# Reading an antibody interface on a helix-turn-helix regulator

An asparagine in a target loop, able both to donate and to accept hydrogen bonds, lay where the antibody's heavy and light chains met. The target was a helix-turn-helix transcriptional regulator from Eubacteriales, and the binder was an antibody Fv. All structures and binding outcomes here were computed, and none came from an assay.

Target sequence: MISYKPLWKLLIDHNMTKTDLQRAIKCSSNTIGKMTRGETISMKNLIEICELFNCQLSDIAIIENDKKIIEND

Starting antibody: VH: EVQLQQSGPELVKPGASVKMSCKASGYTFDSAFMHWVKQKPGQGLEWIGYIFPLNGNTKYNEKFKGKATLTSDKSSSTAYMELSSLTSEDSAVYYCARVRKYFYWGQGTLVTVSA VL: DIVMTQSPATLSVTPGDRVSLSCRASQSISTSLHWYRQKSHESPRLLIKYASQLVSGIPSRFSGSGSGSDFTLSINSVEPEDVGVYYCQNTKYFPYTFGSGTKLEIK

Here is the predicted structure of the unmutated complex.
């Protein structure tokens, strides 16, 4: 499962909103929505984010382990 | 081609202020961070901070808060730095650097603070 | 603040020598480290980004390695044009501090 928690921290550290990010990389609001929901986005969008912040993919997204199975229901 | 043209050398008295410019060309000015770096004569590099012209947000090295003020003017594609309450410790070359996929540095602005 | 410690302060070499320049961060910065060379009376020039990525247009004799807190810039055969001061920079945490520099000279 992909997580964009590193990106959200990076925005906070840079005093940027999600709207600022959208404008800076010229992506759709749907792309921002996908990242907010933990969904995959195009590699092109990921590259644009990395170029904006001059960082690596691991600085904006991580792969988290699968959620624990909820067996008690 | 990306170019950063900085304003010319400044000779100023202690206690005064100076405002220098960094005019950008060859890229979309407001969607890249502009960093500022200080270098005292014969010494190393110090990161001052950046401005993001898209939203005007700045980040400062704590050492330079109250000393440096970063601004920009999107219509002229120009970033500015103002140094206040100058002392001899402020005598240095000041660089602007545009940082996104590629790094570009201005030629530097020499500030000399002399009584 | 992250303190970046470079060694040696000065390195005197003969053309053709293989050299290594050290940069140590006071805490882990992962691979978020850039290397610059500054020639006399010039602006700094980026050589290596992210510890190991050679910048386009930089000669292949330059390479970078390291992760965490220990980093190395290597020149596998020094040329006279490589004279200058080499700086590393933390780009992980604000403020983006530079090392004090290593001056490379020709004997």
């Amino acid at each position: 499962m992909i997580s964009y928690k590193p990106l959200w921290k990076l925005l906070i550290d840079h005093n940027m909103t999600k709207t600022d990010l959208q404008r800076a990389i010229k992506c759709s609001s749907n792309t921002i929505g996908k990242m907010t929901r933990g969904e995959t986005i195009s590699m092109k969008n990921l590259i644009e984010i990395c170029e904006l912040f001059n960082c690596q993919l691991s600085d904006i997204a991580i792969i988290e382990n699968d959620k624990k199975i909820i067996e008690n229901d | 081609e990306v170019q950063l043209q900085q304003s010319g050398p400044e000779l100023v008295k202690p206690g005064a202020s100076v405002k220098m410019s960094c005019k950008a060309s060859g890229y979309t000015f407001d969607s890249a961070f502009m960093h500022w770096v200080k270098q005292k004569p014969g010494q190393g590099l110090e990161w001052i901070g950046y401005i993001f012209p898209l939203n005007g947000n700045t980040k400062y090295n704590e050492k330079f808060k109250g000393k440096a003020t970063l601004t920009s003017d999107k219509s002229s594609s120009t970033a500015y730095m103002e140094l206040s309450s100058l002392t001899s410790e402020d005598s240095a070359v000041y660089y602007c650097a545009r940082v996104r996929k590629y790094f570009y540095w201005g030629q530097g602005t020499l500030v000399t603070v002399s009584a | 603040d992250i303190v970046m410690t470079q060694s040696p302060a000065t390195l005197s070499v003969t053309p053709g020598d293989r050299v290594s320049l050290s940069c140590r961060a006071s805490q882990s910065i992962s691979t978020s480290l850039h290397w610059y060379r500054q020639k006399s009376h010039e602006s700094p020039r980026l050589l290596i980004k992210y510890a190991s990525q050679l910048v386009s247009g930089i000669p292949s004799r330059f390479s970078g390695s390291g992760s965490g807190s220990d980093f190395t810039l290597s020149i596998n055969s020094v040329e006279p044009e490589d004279v200058g001061v080499y700086y590393c920079q933390n780009t992980k945490y604000f403020p983006y501090t530079f090392g004090s520099g290593t001056k490379l000279e020709i004997k």

Residues are numbered sequentially along each chain, not by an antibody convention. Each mutant was built on, and compared with, the baseline, meaning the best design so far.

## 1. Heavy-chain L54V and light-chain Y50W

Heavy-chain Leu54, in CDR-H2, rested against target Arg23 and Ala24. Light-chain Tyr50, in CDR-L2, covered target Asn54, Cys55 and Gln56, hydrogen-bonding to the first two. Relative to the baseline, the mutant was predicted to bind worse.

Valine kept leucine's contacts and added target Asp20. Tryptophan preserved the packing but only one hydrogen bond, to the target Asn54 backbone. Either replacement could have been responsible.

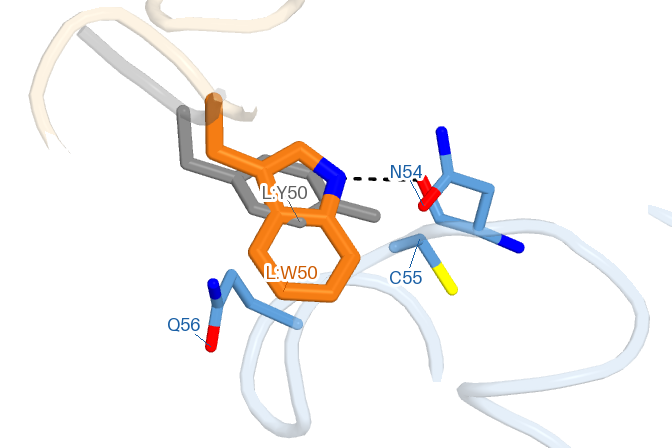
Light-chain Y50W is shown with the old side chain gray, the new one orange, and target Asn54, Cys55 and Gln56 blue. These views use one predicted model apiece and draw its polar contacts as dashes; the description keeps to bonds found in a majority of the models.

## 2. Heavy-chain Y50L and F52Y

In CDR-H2, heavy-chain Tyr50 packed against target His14 and hydrogen-bonded to its backbone, while heavy-chain Phe52 met target Met16, Ala24 and Leu52. The computed effect on binding was essentially null.

Leucine only grazed target His14, whereas tyrosine retained all three of phenylalanine's partners. Heavy-chain Phe33 gained contact with target Met16, perhaps offsetting the lost bond.

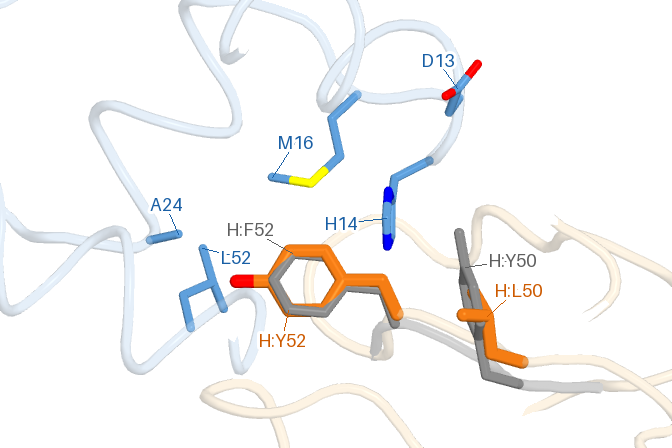
Heavy-chain F52Y and Y50L are shown with target Asp13, His14, Met16, Ala24 and Leu52.

## 3. Heavy-chain F52V with light-chain Y50G and Y96R

Heavy-chain Phe52 covered the hydrophobic patch around target Met16, and light-chain Tyr50 covered the target Asn54 loop. Light-chain Tyr96, in CDR-L3, brushed target His14. The prediction was a major setback.

Neither valine nor glycine held a steady target contact, although arginine hydrogen-bonded to target His14. Removing two well-packed rings probably cost more than that bond could repay.

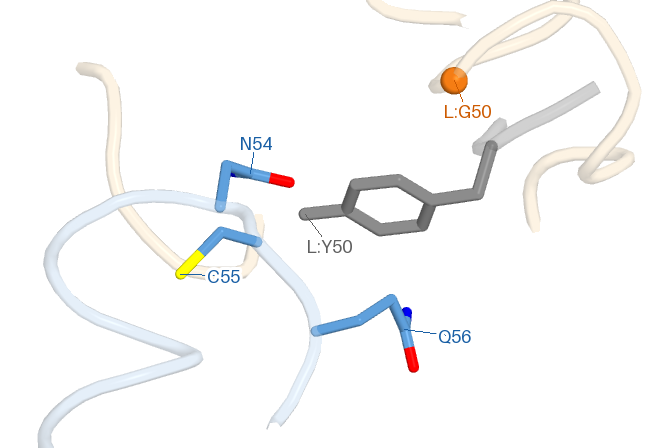
Light-chain Y50G is shown with target Asn54, Cys55 and Gln56.

## 4. Heavy-chain L54F

Heavy-chain Leu54 lay against target Arg23 and Ala24, on a helix. In predicted binding, phenylalanine was a step backward.

The ring touched target Asp20 and Arg23 but lost Ala24, and neighboring heavy-chain Asn55 stopped packing against target Asp20. A flat, bulky side chain seemed to fit this surface less well than leucine.

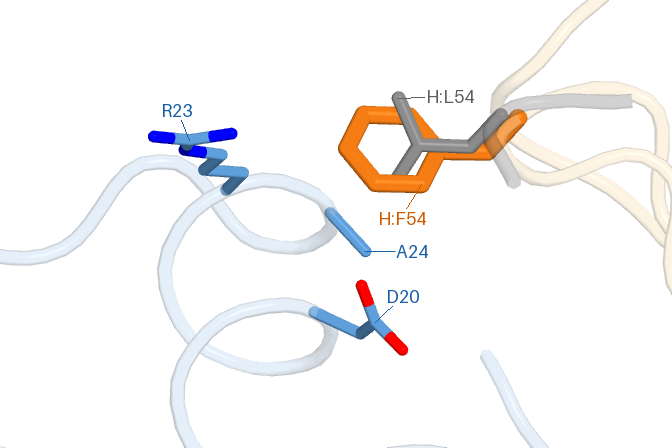
Heavy-chain L54F is shown with target Asp20, Arg23 and Ala24.

## 5. Heavy-chain F52Y

This replacement, now made alone, added a hydroxyl to the ring that touched target Met16, Ala24 and Leu52. The mutant was expected to grip more loosely than the baseline.

Tyrosine kept target Met16 and Leu52 but lost Ala24, and its hydroxyl found no bonding partner on the target. A polar tip may be awkward on this patch, although mutant 2 had tolerated it alongside heavy-chain Y50L.

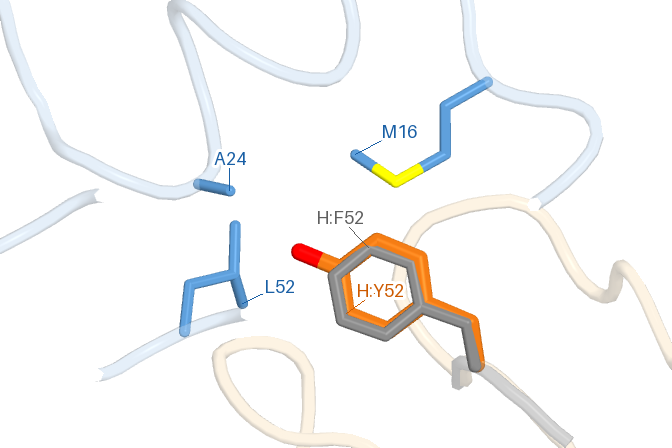
Heavy-chain F52Y is shown with target Met16, Ala24 and Leu52.

## 6. Heavy-chain F103R

Heavy-chain Phe103, in CDR-H3, packed against target Asn54. Arginine was predicted to be detrimental to binding.

It made no lasting contact with the target. A flexible, charged side chain was probably a poor substitute for a ring close to where the two antibody chains meet.

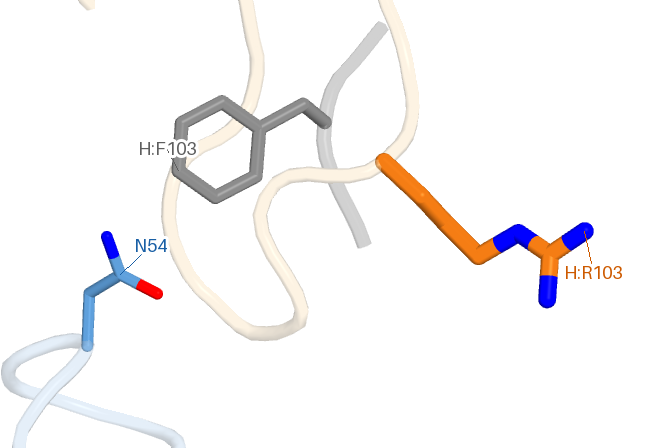
Heavy-chain F103R is shown with target Asn54.

## 7. Heavy-chain F103Y and light-chain Y96W

Heavy-chain Phe103 leaned on target Asn54, and light-chain Tyr96 had only a glancing contact with target His14. The mutant was predicted to bind about as well as the baseline.

The new tyrosine kept the packing and hydrogen-bonded to target Asn54, but light-chain His34 lost its bond to that residue. Tryptophan had no steady target contact. One hydrogen bond had apparently been traded for another.

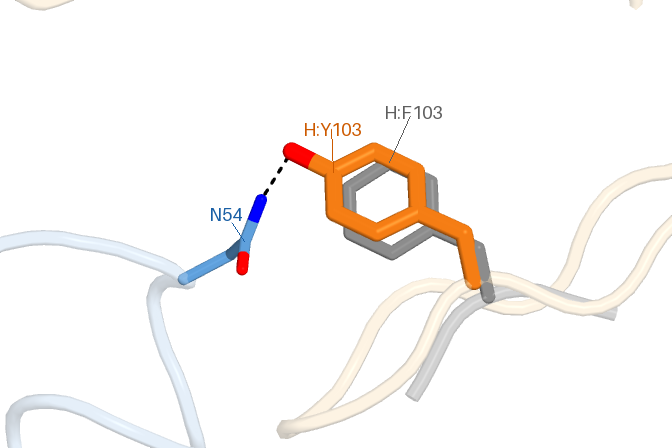
Heavy-chain F103Y is shown with target Asn54.

## 8. Light-chain T91N

Light-chain Thr91, in CDR-L3, had no consistent contact with the target. The modelled effect of asparagine on binding was neutral.

It reached target Asn54 only marginally, probably too little to matter. The starting design remained the baseline.

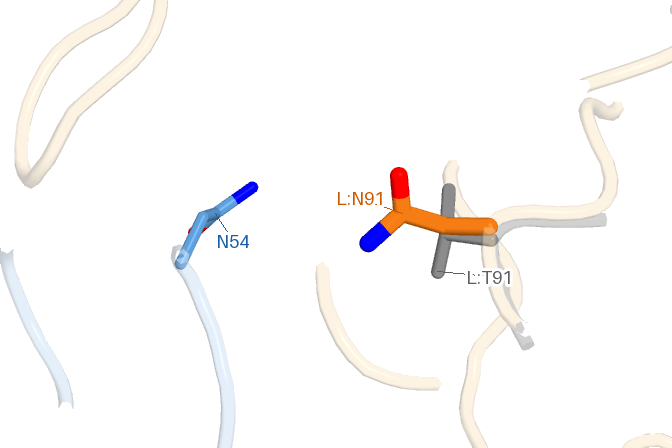
Light-chain T91N is shown with target Asn54.

## 9. Heavy-chain V99Q and K101P with light-chain Y50V

In CDR-H3, heavy-chain Val99 packed against target Asn54, and heavy-chain Lys101 formed a salt bridge with target Glu51. Light-chain Tyr50 hydrogen-bonded to target Asn54 and Cys55. The prediction was an improvement, and all three replacements entered the baseline.

Glutamine kept valine's contact and bonded to the target Phe53 backbone. Proline touched target Glu51 without a salt bridge, and light-chain Val50 packed against target Cys55 and Gln56 without hydrogen bonds. Proline may have stiffened CDR-H3, but no single replacement could be credited.

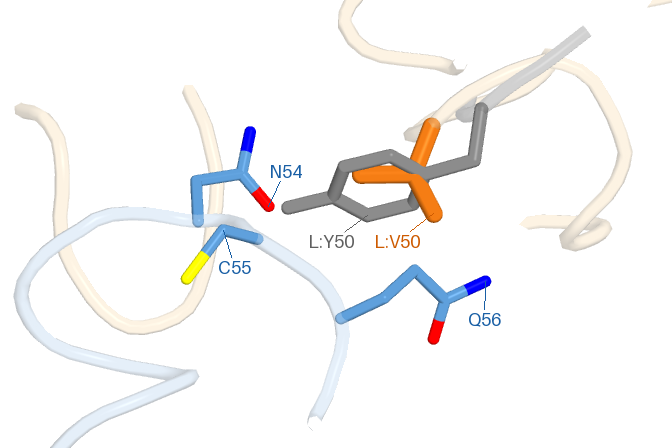
Light-chain Y50V is shown with target Asn54, Cys55 and Gln56.

## 10. Heavy-chain S31L

Heavy-chain Ser31, in CDR-H1, touched target Ala24. In predicted binding, leucine was a step forward, and it was carried into the baseline.

The partner was still target Ala24. A larger nonpolar side chain plausibly covered the alanine's methyl group better than a small polar one had.

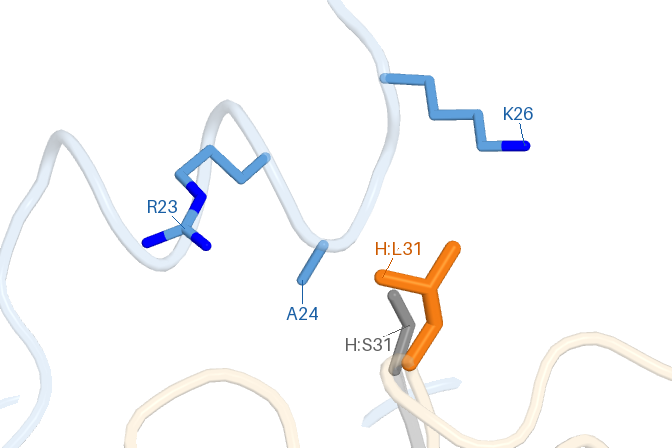
Heavy-chain S31L is shown with target Arg23, Ala24 and Lys26.

## 11. Heavy-chain F52L with light-chain V50Y and Q53T

Heavy-chain Phe52 now spanned target Met16 and Leu52. In CDR-L2, light-chain Val50 met target Cys55 and Gln56, and light-chain Gln53 skimmed target Gln56. The mutant was expected to hold the target far more loosely.

The restored tyrosine recovered its hydrogen bonds, but leucine reached only target Met16 and threonine lost contact. As in mutant 3, losing the heavy-chain ring was a plausible cause, though not an isolated one.

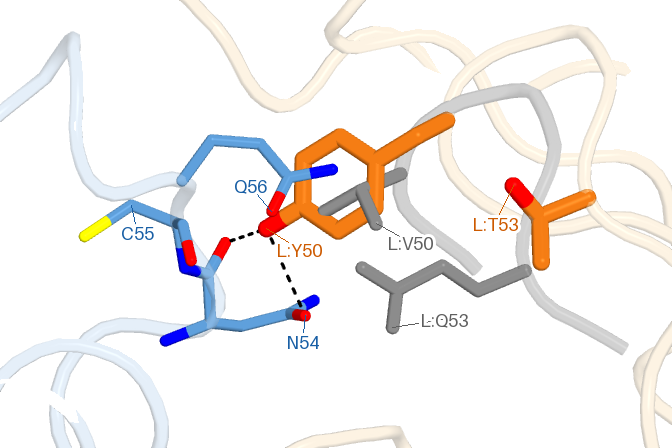
Light-chain V50Y and Q53T are shown with target Asn54, Cys55 and Gln56.

## 12. Heavy-chain N57R and F103W

Heavy-chain Asn57, in CDR-H2, hydrogen-bonded to the target Asn15 backbone, and heavy-chain Phe103 packed against target Asn54. The pair was predicted to benefit binding, and both joined the baseline.

Arginine packed against target Asn15 without that bond, and tryptophan only grazed target Asn54. However, the heavy-chain Thr58 backbone now bonded to target Asn15, and heavy-chain Gln99 gained bonds to target Leu52 and Asn54. The benefit may have come indirectly, through better-seated loops.

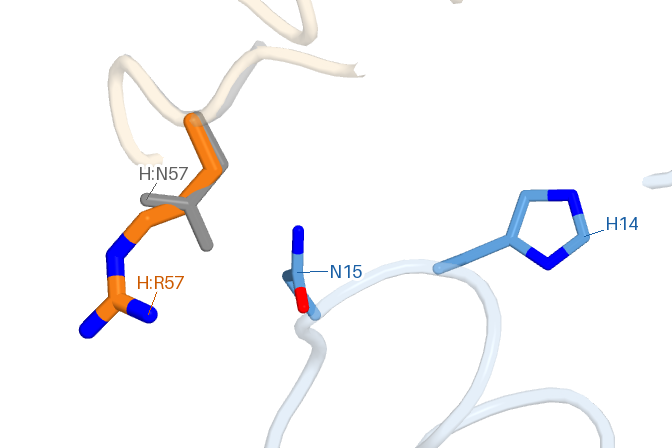
Heavy-chain N57R is shown with target His14 and Asn15.

## 13. Heavy-chain L54V

Heavy-chain Leu54 by now touched target Asp20, Arg23 and Ala24. With valine as the only replacement, the mutant was predicted to bind worse.

Valine kept all three partners, but the backbones of heavy-chain Thr58 and Gln99 lost their bonds to target Asn15 and Asn54, respectively. Since phenylalanine had also fared worse, leucine's length and shape probably suited this spot.

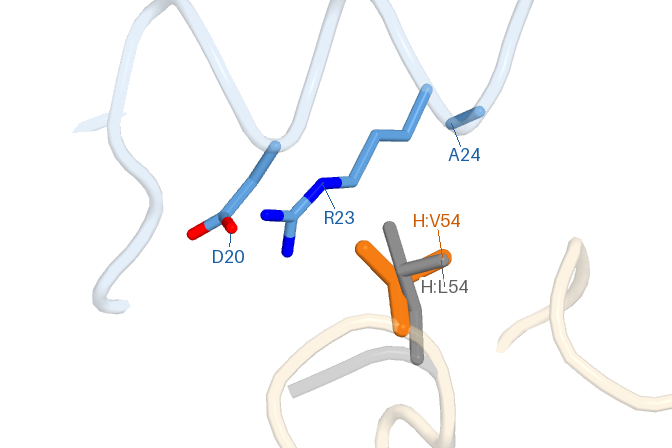
Heavy-chain L54V is shown with target Asp20, Arg23 and Ala24.

## 14. Heavy-chain N55S and light-chain F94Y

Heavy-chain Asn55, in CDR-H2, hydrogen-bonded to target Asp20 and the target Asn15 backbone. Light-chain Phe94, in CDR-L3, lay against target His14. The computed effect on binding was strongly unfavorable.

Serine made neither bond, and heavy-chain Thr58 lost its link to target Asn15. Tyrosine added a hydrogen bond to target His14, and heavy-chain Arg57 gained a salt bridge with target Asp20. Those gains seemingly could not replace the asparagine's network, although the tyrosine may have shared the blame.

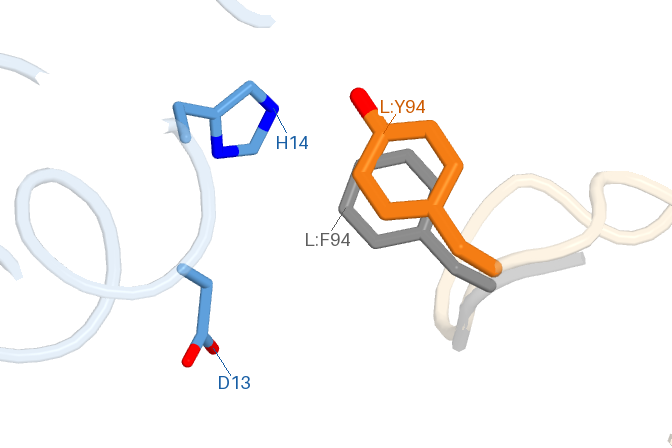
Light-chain F94Y is shown with target Asp13 and His14.

## 15. Heavy-chain Q99E

Heavy-chain Gln99 bonded to the backbones of target Leu52 and Phe53, and it packed against target Asn54 while bonding to it through its own backbone. The prediction for glutamate was a neutral change, so glutamine stayed.

Only the bond to target Asn54 survived, as glutamate lacks the amide's donor hydrogens. Light-chain Lys49 gained a bond to target Asn54, which may have compensated.

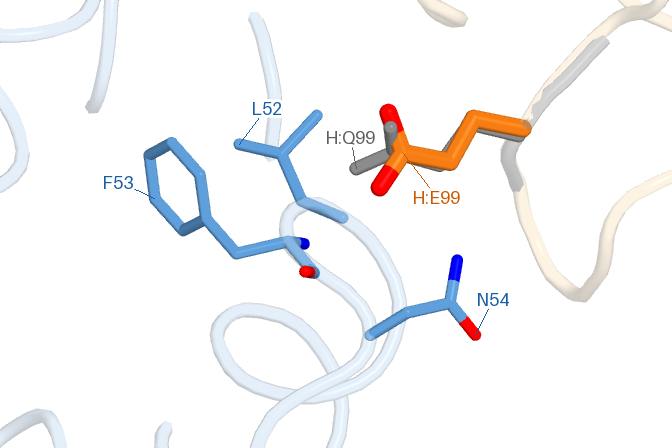
Heavy-chain Q99E is shown with target Leu52, Phe53 and Asn54.

## 16. Heavy-chain F33L and Y50W

Heavy-chain Phe33, in CDR-H1, touched target His14, Met16, Leu52 and Phe53, while heavy-chain Tyr50 bonded to the target His14 backbone. In predicted binding, the mutant was a large step backward.

Leucine kept just a faint contact with target His14. Tryptophan packed there without the bond, and heavy-chain Lys59 lost its bond to target Asp13. Because mutant 2 had tolerated losing the tyrosine, the missing phenylalanine was the likelier cause, though tryptophan's bulk could have contributed.

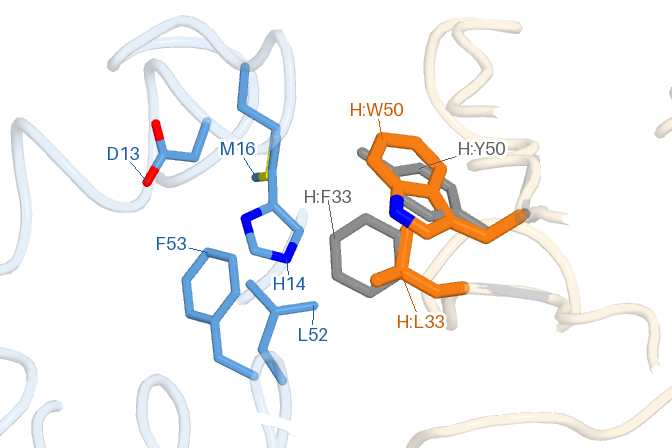
Heavy-chain F33L and Y50W are shown with target Asp13, His14, Met16, Leu52 and Phe53.

## 17. Heavy-chain Q99Y

Heavy-chain Gln99 hydrogen-bonded along target Leu52, Phe53 and Asn54. With tyrosine, the antibody was expected to grip much more loosely.

The ring packed against target Glu51 and Asn54 but made none of those bonds, and the heavy-chain Pro101 backbone lost its bond to target Asn54. Glutamate had shed the side-chain bonds without penalty, so the likelier problem was a bulky ring displacing the CDR-H3 backbone.

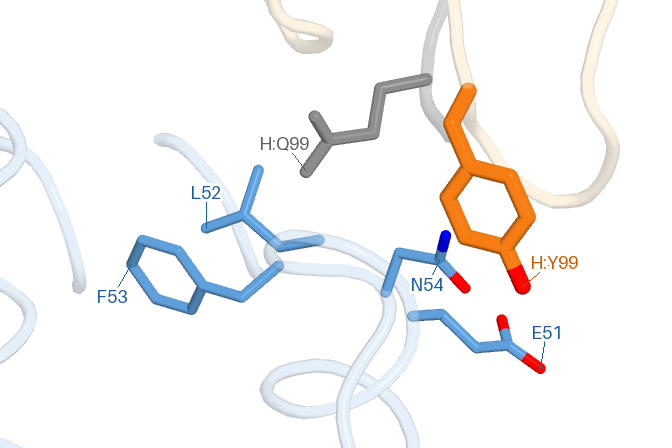
Heavy-chain Q99Y is shown with target Glu51, Leu52, Phe53 and Asn54.

## 18. Heavy-chain N55D

Heavy-chain Asn55 linked target Asp20 and the target Asn15 backbone through hydrogen bonds. Aspartate was predicted to be highly detrimental to binding.

Both bonds disappeared, and the new negative charge sat close to target Asp20. Salt bridges formed from the aspartate to target Arg23 and from heavy-chain Arg57 to target Asp20, yet apparently did not compensate. Together with mutant 14, this suggested a need for a neutral donor with asparagine's reach.

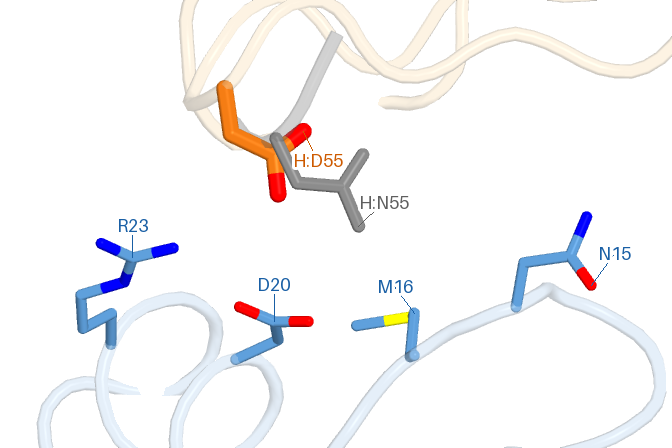
Heavy-chain N55D is shown with target Asn15, Met16, Asp20 and Arg23.

## What this target wanted from a binder

The best design was mutant 12, carrying heavy-chain S31L, N57R, V99Q, K101P and F103W with light-chain Y50V. It was predicted to bind far better than the starting antibody, and its interface was modelled with confidence.

Final antibody: VH: EVQLQQSGPELVKPGASVKMSCKASGYTFDLAFMHWVKQKPGQGLEWIGYIFPLNGRTKYNEKFKGKATLTSDKSSSTAYMELSSLTSEDSAVYYCARQRPYWYWGQGTLVTVSA VL: DIVMTQSPATLSVTPGDRVSLSCRASQSISTSLHWYRQKSHESPRLLIKVASQLVSGIPSRFSGSGSGSDFTLSINSVEPEDVGVYYCQNTKYFPYTFGSGTKLEIK

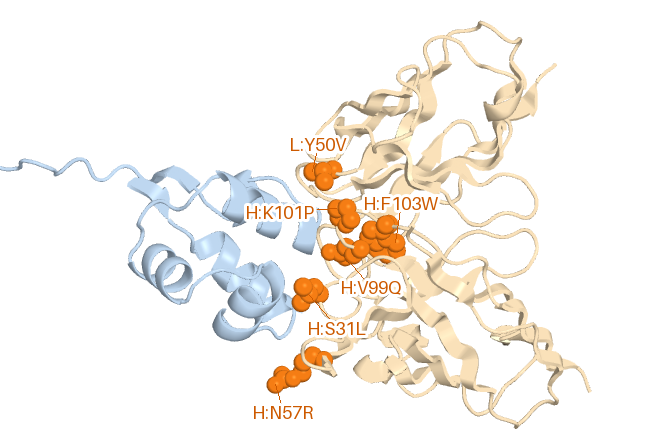
The final complex is shown with the target pale blue, the antibody pale orange, and side chains that differ from the start as orange spheres.

The predictions favored a hydrophobic center, with heavy-chain Phe33 and Phe52 together covering target His14, Met16, Leu52 and Phe53. Beside it, they favored leucines at heavy-chain positions 31 and 54, against the helix bearing target Ala24, and asparagine at heavy-chain position 55, bridging target Asn15 and Asp20.

Around target Asn54, they favored a CDR-H3 whose backbone could hydrogen-bond to it, with glutamine or glutamate at heavy-chain position 99, proline at 101 and an aromatic residue at 103. Valine sufficed at light-chain position 50. Several of these residues arrived together, so their separate contributions remained uncertain.

The predictions disfavored shrinking the central phenylalanines, placing a ring at heavy-chain position 54 or 99, putting arginine at heavy-chain position 103, and setting a negative charge beside target Asp20. A new hydrogen bond or salt bridge was no assurance of better predicted binding when existing packing or backbone bonds were lost.